Client: What are we working with? My target is the bacterial aminodeoxychorismate/anthranilate synthase component II: MIVLIDNYDSFLHNLARYFRRLGEEVCVRRNDADDLMHVVEKSGAVVISPGPCDPDAAGSCLQVVREFANTKPMLGVCLGHQVICQAFGGKIVRAGQPMHGRSSQVDLDSSRLFAGISTPQLFARYHSLVCAQDSLPDILRVTARSTIDDEIMAVEHTELPIFGVQFHPESVLSQSGYQLLANFLSAAKLGDSTKEAACSDLPESDLTAEANREFFERKSCSHYDANRRPPDPAVFLPRGNAGR

My starting minibinder is: MTKEEQDAKVDAFVRNGMQLMVENIADFGREVEQNPELSEEEKREEFREFAKGQLREGMNLVKQFLEDPNLTEDYKGFLRDALEFLEEQFEAL

Here is the predicted structure of the unmutated complex.
């Protein structure tokens, strides 16, 4: 069971869904939940979500890292990456090139997190803050950098299974997102190596393939809505409601 | 790399991203519908905001590759058509 700490992230659902598709049970808790420390203590690993603002405004996330890093595997995504960097003494500063929804080429170095992933990769970036180049403590190693601005894109603790990625592996703008998350599960001793092969494949169903074809061949939305909606949610979707 | 080879590489990446987008929207719709803590209006708003976010990601993907000088004009024409379709879906929410 993974605890996913929610920093009030608009797309937290995708990160949780990726882990569930990889076969993990996911427990979601807000960064300010009263029972957060208890749930973390019971968990097999901690994932810290993206979110707004900075690590100082991320509820109990810094405390979680400081109290549990020696006993719990951890992955920080975007804001969560910055939390990990800061908890270990790194400085979070304004990025030279803020990114708001673009894929960026990232060079990968040796890391368990990148097993089976070629370099460079395209990863989604949604951030105005980064960990400063000269601020990382010796116990955090840089494992990825942007090819454009050389900003730190990933870190790994030299001894503990603690990882941070500045980019969003859960985004449709990122390559190899499932494989990266499967590699984290393997490093946390929660994943199965046979699932790594299965998790590199996206779900392929007749429904999904048909929906994809319709988007690229400009089929009408009615084929999508009528044929690919779950039994109930399609009837509840608003369509150009005038009062919105 | 030839332009045709770049077309094929980008097309595979874009189609994969669109497939993820469609699956994410459909799955979230099913999950939000089953959430007993939300009113019917809250369910519609949660879905609308999530779906718009996913469509925006898909549009950003297409827009980024329209900037790539190494794609053929035929493939960029297809990307412009895909972008127009995504924008129509976004506005319909």
């Amino acid at each position: 069971m993974i605890v996913l700490i929610d920093n009030y992230d608009s797309f937290l659902h995708n990160l949780a869904r990726y882990f569930r598709r990889l076969g993990e049970e996911v427990c979601v808790r807000r960064n300010d939940a009263d029972d957060l420390m208890h749930v973390v203590e019971k968990s097999g690993a901690v994932v810290i979500s993206p979110g707004p603002c900075d690590p100082d405004a991320a509820g109990s996330c810094l405390q979680v890292v400081r109290e549990f890093a020696n006993t719990k595997p951890m992955l920080g995504v975007c804001l969560g990456h910055q939390v990990i960097c800061q908890a270990f003494g790194g400085k979070i500063v304004r990025a030279g090139q803020p990114m708001h929804g673009r894929s960026s080429q990232v060079d990968l170095d040796s890391s368990r997190l990148f097993a089976g992933i070629s370099t460079p990769q395209l990863f989604a970036r949604y951030h105005s803050l980064v960990c400063a180049q000269d601020s990382l403590p010796d116990i955090l190693r840089v494992t990825a950098r942007s090819t454009i601005d050389d900003e730190i894109m990933a870190v790994e603790h030299t001894e503990l299974p603690i990882f941070g990625v500045q980019f969003h592996p859960e985004s449709v703008l990122s390559q190899s997102g499932y494989q990266l998350l499967a590699n984290f599960l393997s490093a946390a001793k929660l994943g199965d190596s046979t699932k790594e092969a299965a998790c590199s494949d996206l779900p392929e169903s007749d429904l999904t393939a048909e929906a994809n074809r319709e988007f690229f061949e400009r089929k009408s939305c009615s084929h999508y809505d009528a044929n690919r909606r779950p039994p109930d949610p399609a009837v509840f979707l608003p369509r150009g409601n005038a009062g919105r | 790399m030839t332009k045709e080879e770049q077309d094929a590489k980008v097309d595979a990446f874009v189609r994969n991203g669109m497939q993820l987008m469609v699956e994410n929207i459909a799955d979230f719709g099913r999950e939000v519908e089953q959430n007993p803590e939300l009113s019917e209006e809250e369910k519609r708003e949660e879905f609308r905001e999530f779906a718009k976010g996913q469509l925006r990601e898909g549009m950003n993907l297409v827009k980024q590759f329209l900037e790539d000088p190494n794609l053929t004009e035929d493939y960029k024409g297809f990307l412009r058509d895909a972008l127009e379709f995504l924008e129509e879906q976004f506005e319909a929410l």

Where do they meet?

Consultant: The binder's first two helices lie over the target's Ser171 to Gln175 loop. On the target, that loop is flanked by the His100 to Ser103 strand, Tyr126, a helix bearing Arg17 and Arg21, and stretches from Leu202 onward. The structures and binding effects I describe may be plausible, but all are computed, not measured.

Client: Each step alters the parent, meaning the best design so far. What does Gly17Trp do?

Consultant: It is predicted to be strongly deleterious. Gly17, in the binder's first helix, grazes target Val172, and with tryptophan no reliable pose emerges. The large ring probably has no room.

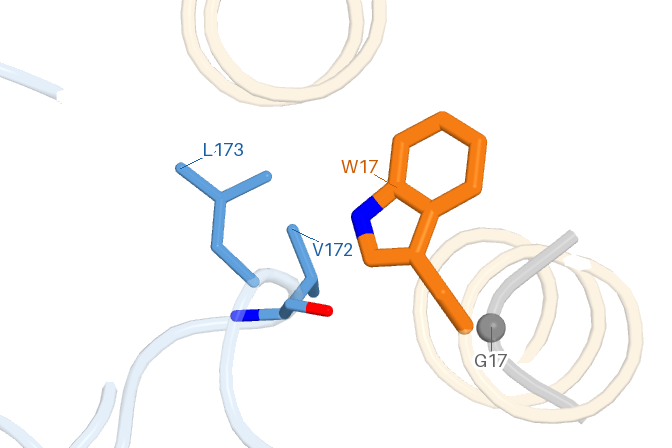
Gly17Trp near target Val172 and Leu173, with the old side chain in gray, the new in orange and target residues in blue. Throughout, dashed lines are the polar contacts of just the one model drawn; the text goes by what most predictions agree on, which may be fewer bonds.

Client: And Ala92Glu, in the third helix?

Consultant: That is predicted to be neutral. Alanine only brushes target Arg244. The pose moves, and glutamate finds no lasting partner despite its complementary charge.

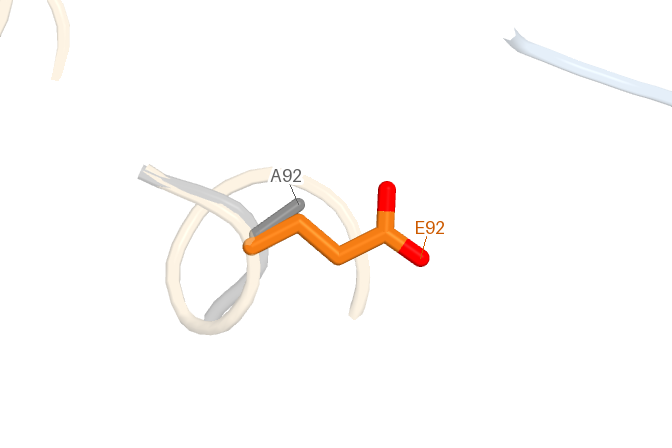
Ala92Glu, with the old binder overlaid on the new pose and no target residue near enough to draw.

Client: What about Gln19Tyr?

Consultant: The modelled interface neither improves nor deteriorates. This first-helix position trades a hydrogen bond to the backbone of target Pro203 for packing against Leu202 and Asn212. The pose shifts, and binder Glu23 gains contact with target Arg21. Gains and losses may cancel.

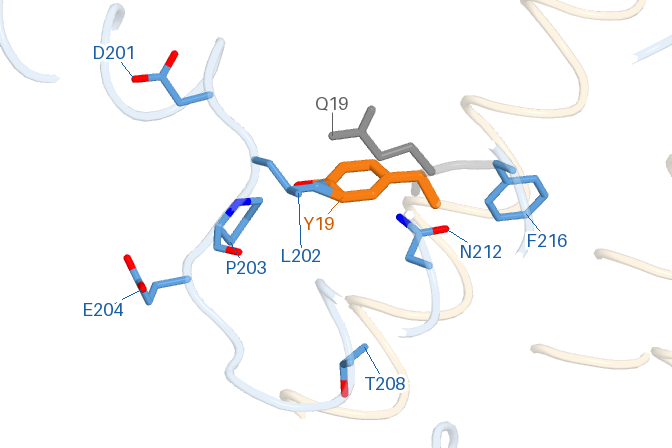
Gln19Tyr among target Leu202, Pro203, Asn212 and Phe216.

Client: Does Phe65Tyr matter?

Consultant: It is computed to be neutral. Either ring, on the second helix, only skims target Leu122, so the added hydroxyl seems to have little to do.

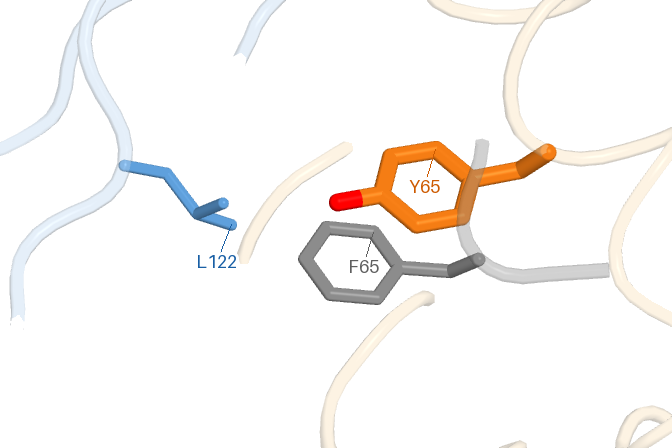
Phe65Tyr beside target Leu122.

Client: How does Glu31Asn fare?

Consultant: It performs about like the parent in silico. The first-helix glutamate has only a faint contact with target His13, and the shorter asparagine has no steady one, so little appears to be at stake.

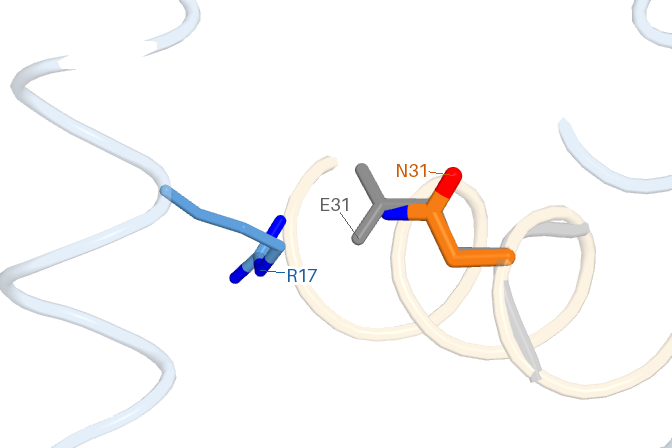
Glu31Asn near target Arg17, with the old binder overlaid on the new pose.

Client: And Gly17Ala+Leu20Met+Glu31Gln, all in the first helix?

Consultant: The modelled interface deteriorates. In a shifted pose, Ala17 presses on target Val172, position 20 keeps Val172 but loses Leu202, and the light touch at 31 moves from target His13 to Arg17. This step cannot separate their effects.

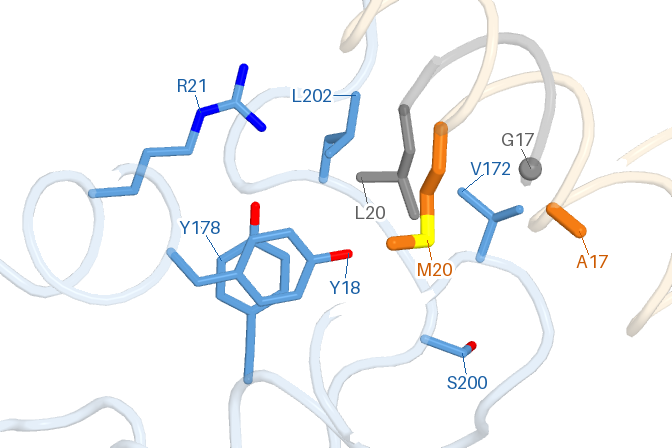
Gly17Ala and Leu20Met with target Val172, Tyr178 and Leu202.

Client: What happens with Glu33Leu+Leu61Phe+Leu93Met?

Consultant: The combination is computed to be unfavorable, and its pose is uncertain. In the parent, Glu33 has no steady partner, Leu61 in the second helix rests on target Leu173, and terminal Leu93 grazes Arg244. Crowding at 61 is conceivable, but no single swap can be blamed.

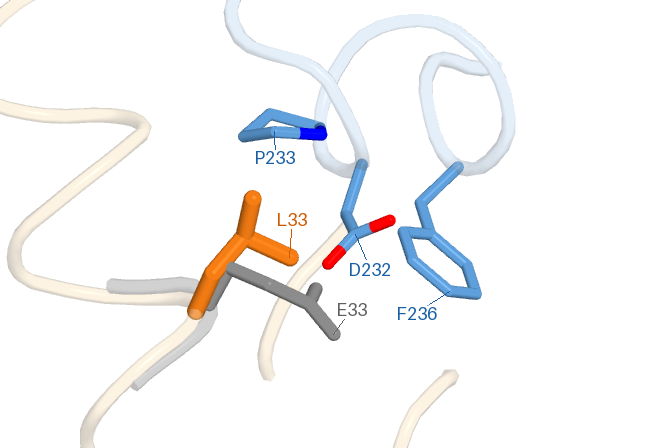
Glu33Leu near target Asp232, Pro233 and Phe236, with the variant overlaid on the earlier pose.

Client: What about Leu20Lys?

Consultant: It is predicted to be neutral. As the pose adjusts, lysine loses target Leu202, keeps Val172 and hydrogen-bonds to the backbone of Ser174. Its hydrocarbon stem can plausibly stand in for leucine while its tip finds a polar partner.

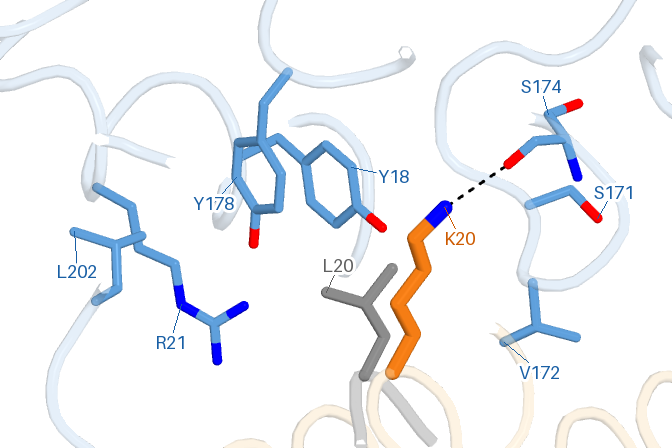
Leu20Lys with target Val172, Ser174, Tyr178 and Leu202.

Client: And Gly17His?

Consultant: It underperforms badly in silico. Glycine's close approach to target Val172 gives way to a complex that cannot be placed with confidence. A smaller, more polar ring than tryptophan's also fails, which points to bulk.

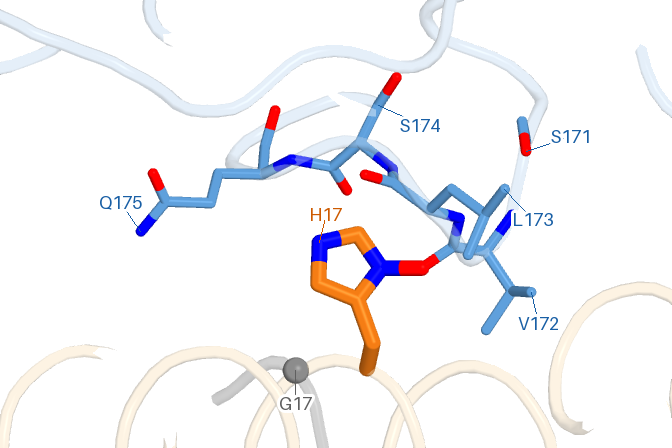
Gly17His beside the target loop from Ser171 to Gln175.

Client: How about Glu33Asp+Glu57Asn+Leu86Phe?

Consultant: The modelled interface deteriorates sharply, leaving no dependable pose. Binder Glu33 and Leu86 have no steady target contacts in the parent, whereas Glu57, in the second helix, hydrogen-bonds to target Tyr126 and Ser171 and lies against Val172. That makes Glu57Asn the main suspect, though it is not isolated.

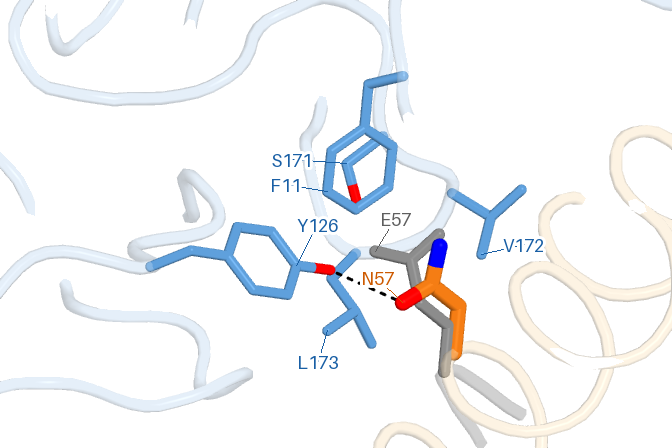
Glu57Asn with target Tyr126, Ser171, Val172 and Leu173.

Client: What does Phe13His+Phe28Tyr+Asp81Glu give?

Consultant: It is computed to be favorable and becomes the parent. In the first helix, Phe13 packs against target Leu122 and Leu173 to Gln175. In the shifted pose, histidine keeps Leu122 and Gln175 and adds a hydrogen bond to Ser103. Binder Tyr28 retains target His13 and adds Arg17. Position 81, in the third helix, goes from no steady contact to brushing target Phe215, Lys219 and Tyr224. More polar rings may suit these partly polar surfaces, but the credit belongs to the set.

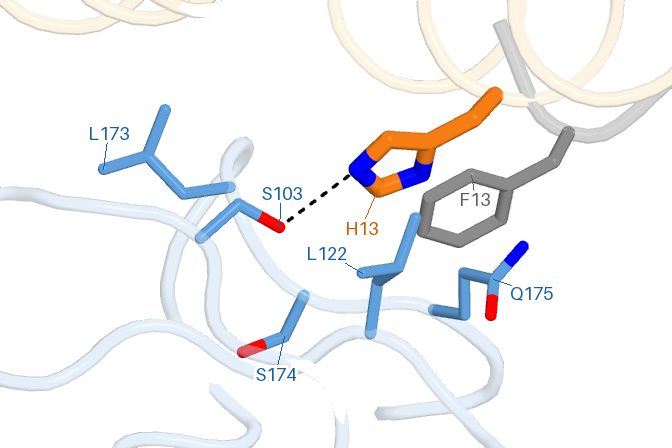
Phe13His with target Ser103, Leu122, Leu173 and Gln175.

Client: And Met21Glu on that parent?

Consultant: It is predicted to be deleterious. Both side chains, in the first helix, only graze target Val172, but the pose moves. Binder Glu57 gains packing on target Tyr126, while binder His13 loses its bond to Ser103. A charge may sit poorly beside the hydrophobic valine.

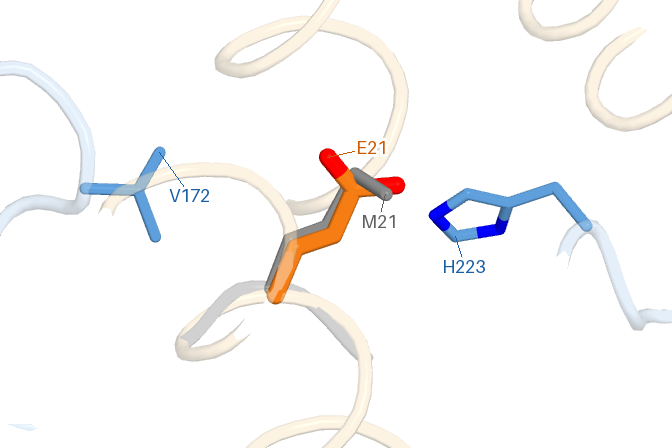
Met21Glu near target Val172 and His223, with the old binder overlaid on the new pose.

Client: What about Asp74Glu, in the third helix?

Consultant: It outperforms the parent in silico and is carried forward. Aspartate has no steady target contact, and the longer glutamate just reaches Ser222 in a shifted pose. So slight a contact does not explain the gain.

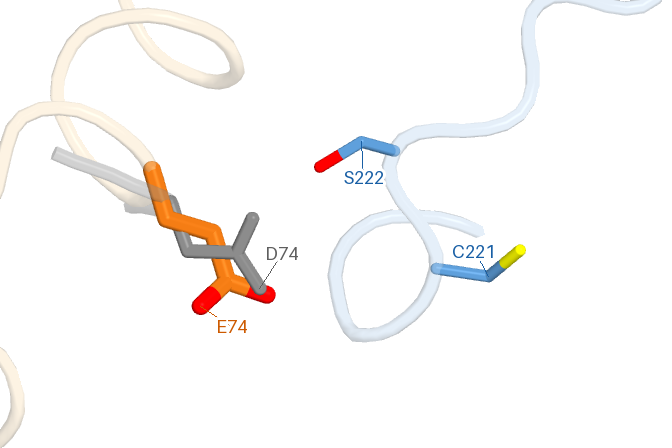
Asp74Glu near target Cys221 and Ser222.

Client: How does Gly17Ala do alone?

Consultant: It is computed to be unfavorable. The methyl packs on target Val172, and the pose shifts. Binder Glu57 gains target Leu173, but binder Phe50, Phe78 and Ala92 lose target Asn14, Lys219 and Pro233, respectively. Together with the rings, this suggests that even a methyl disturbs a close fit.

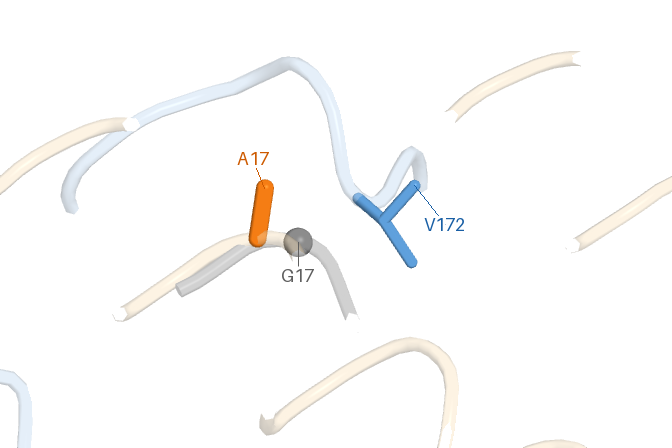
Gly17Ala beside target Val172.

Client: And Leu61Val?

Consultant: It underperforms in silico. Valine still contacts target Leu173, while binder Leu20 gains target Tyr178 and binder Glu57 loses target Phe11. The shorter, beta-branched residue may fit less snugly and favors a helix less, though the contacts do not settle it.

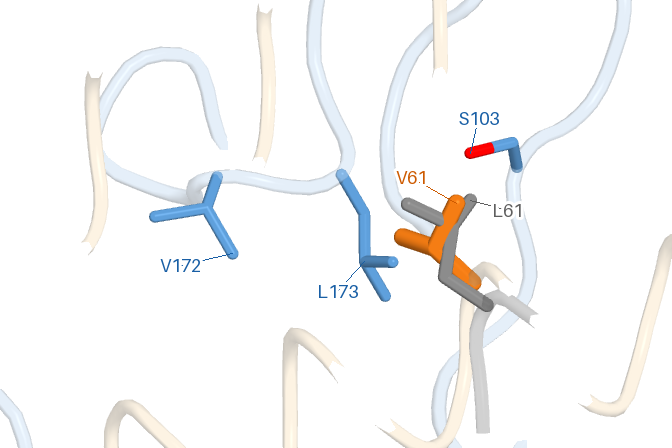
Leu61Val with target Ser103, Val172 and Leu173.

Client: What does Asn60Gln do?

Consultant: The modelled interface improves, and this becomes the parent. The second-helix asparagine only brushes target Gly101, whereas glutamine hydrogen-bonds to the backbone of His100, probably thanks to its extra reach. The pose shifts and binder His13 gains packing on target Ser103, although binder Phe47, Glu57 and Phe78 lose target Phe236, Phe11 and Lys219, respectively.

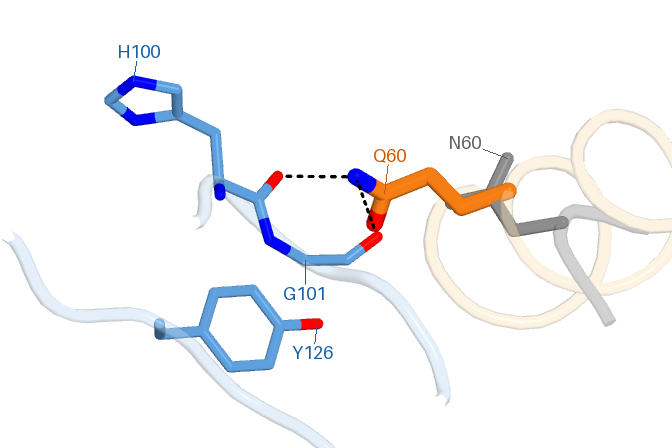
Asn60Gln with target His100, Gly101 and Tyr126.

Client: And Glu57Asp?

Consultant: That swap is predicted to be deleterious. The pose moves, and aspartate keeps target Leu173 but loses Val172 and the hydrogen bonds to Tyr126 and Ser171. The charge is unchanged, so length seems to matter, consistent with the earlier step containing the similarly short asparagine.

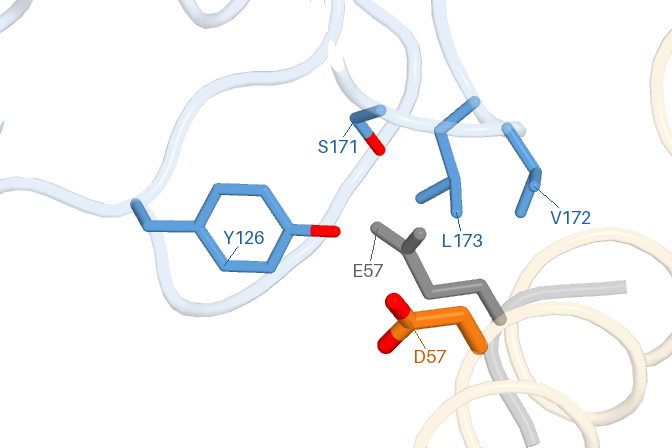
Glu57Asp with target Tyr126, Ser171, Val172 and Leu173.

Client: How about Ala26Leu?

Consultant: It is computed to be neutral, so the parent stays. The first-helix alanine rests on target Thr208, while leucine has no steady contact in the shifted pose. That contact appears dispensable.

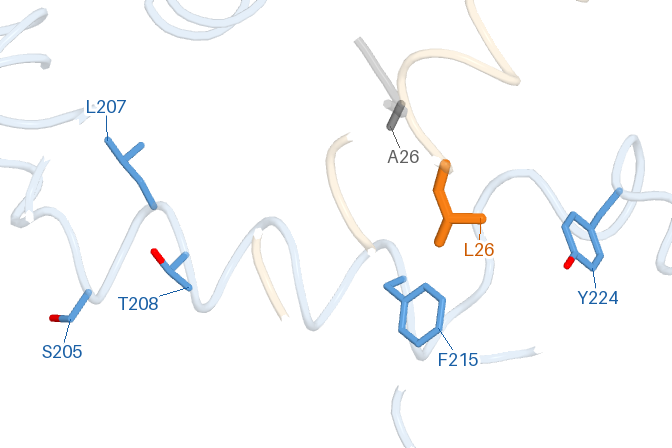
Ala26Leu near target Ser205, Leu207, Thr208 and Phe215.

Client: Which design is best overall?

Consultant: The one carrying Phe13His+Phe28Tyr+Asn60Gln+Asp74Glu+Asp81Glu. It far outperforms the starting design in silico, and its interface is predicted with confidence. Its sequence is: MTKEEQDAKVDAHVRNGMQLMVENIADYGREVEQNPELSEEEKREEFREFAKGQLREGMQLVKQFLEDPNLTEEYKGFLREALEFLEEQFEAL

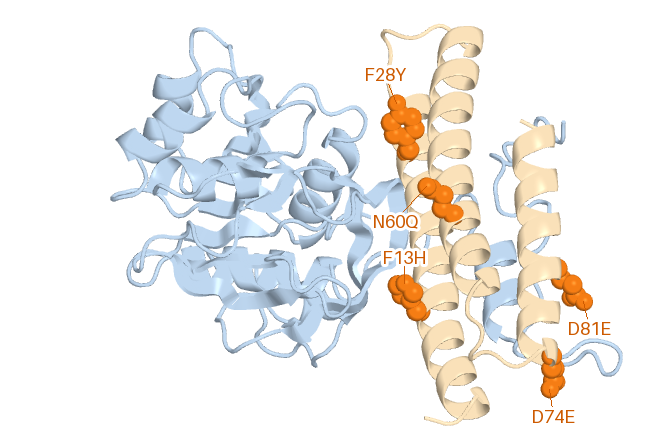
The final complex, with the target in pale blue, the binder in pale orange and side chains that differ from the start as orange spheres.

Client: So what does this target want from a binder?

Consultant: The predictions favor a close fit around target Val172 and Leu173, with glycine at binder position 17, leucine at 61 and methionine over glutamate at 21. Position 20 takes leucine or lysine. Nearby, they favor polar side chains with enough reach: Glu57 for target Tyr126 and Ser171, and Gln60 for the His100 backbone. Binder His13, bonded to target Ser103, is favored as a set with Tyr28 and Glu81, and Glu74 helps for unclear reasons.

In the final model, binder Glu23 and Asp27 also pair with target Arg21, Glu67 pairs with Arg102, and Gln64 bonds to the Ser103 backbone. Binder Phe47, Phe85, Leu86 and Leu93 cover the target's Pro231 to Pro238 stretch. None of these is tested alone. The swaps at binder positions 19, 26, 31, 65 and 92 make little predicted difference on their own. What the predictions disfavor is any added bulk at 17, a negative charge at 21, and shorter side chains at 57 or 61.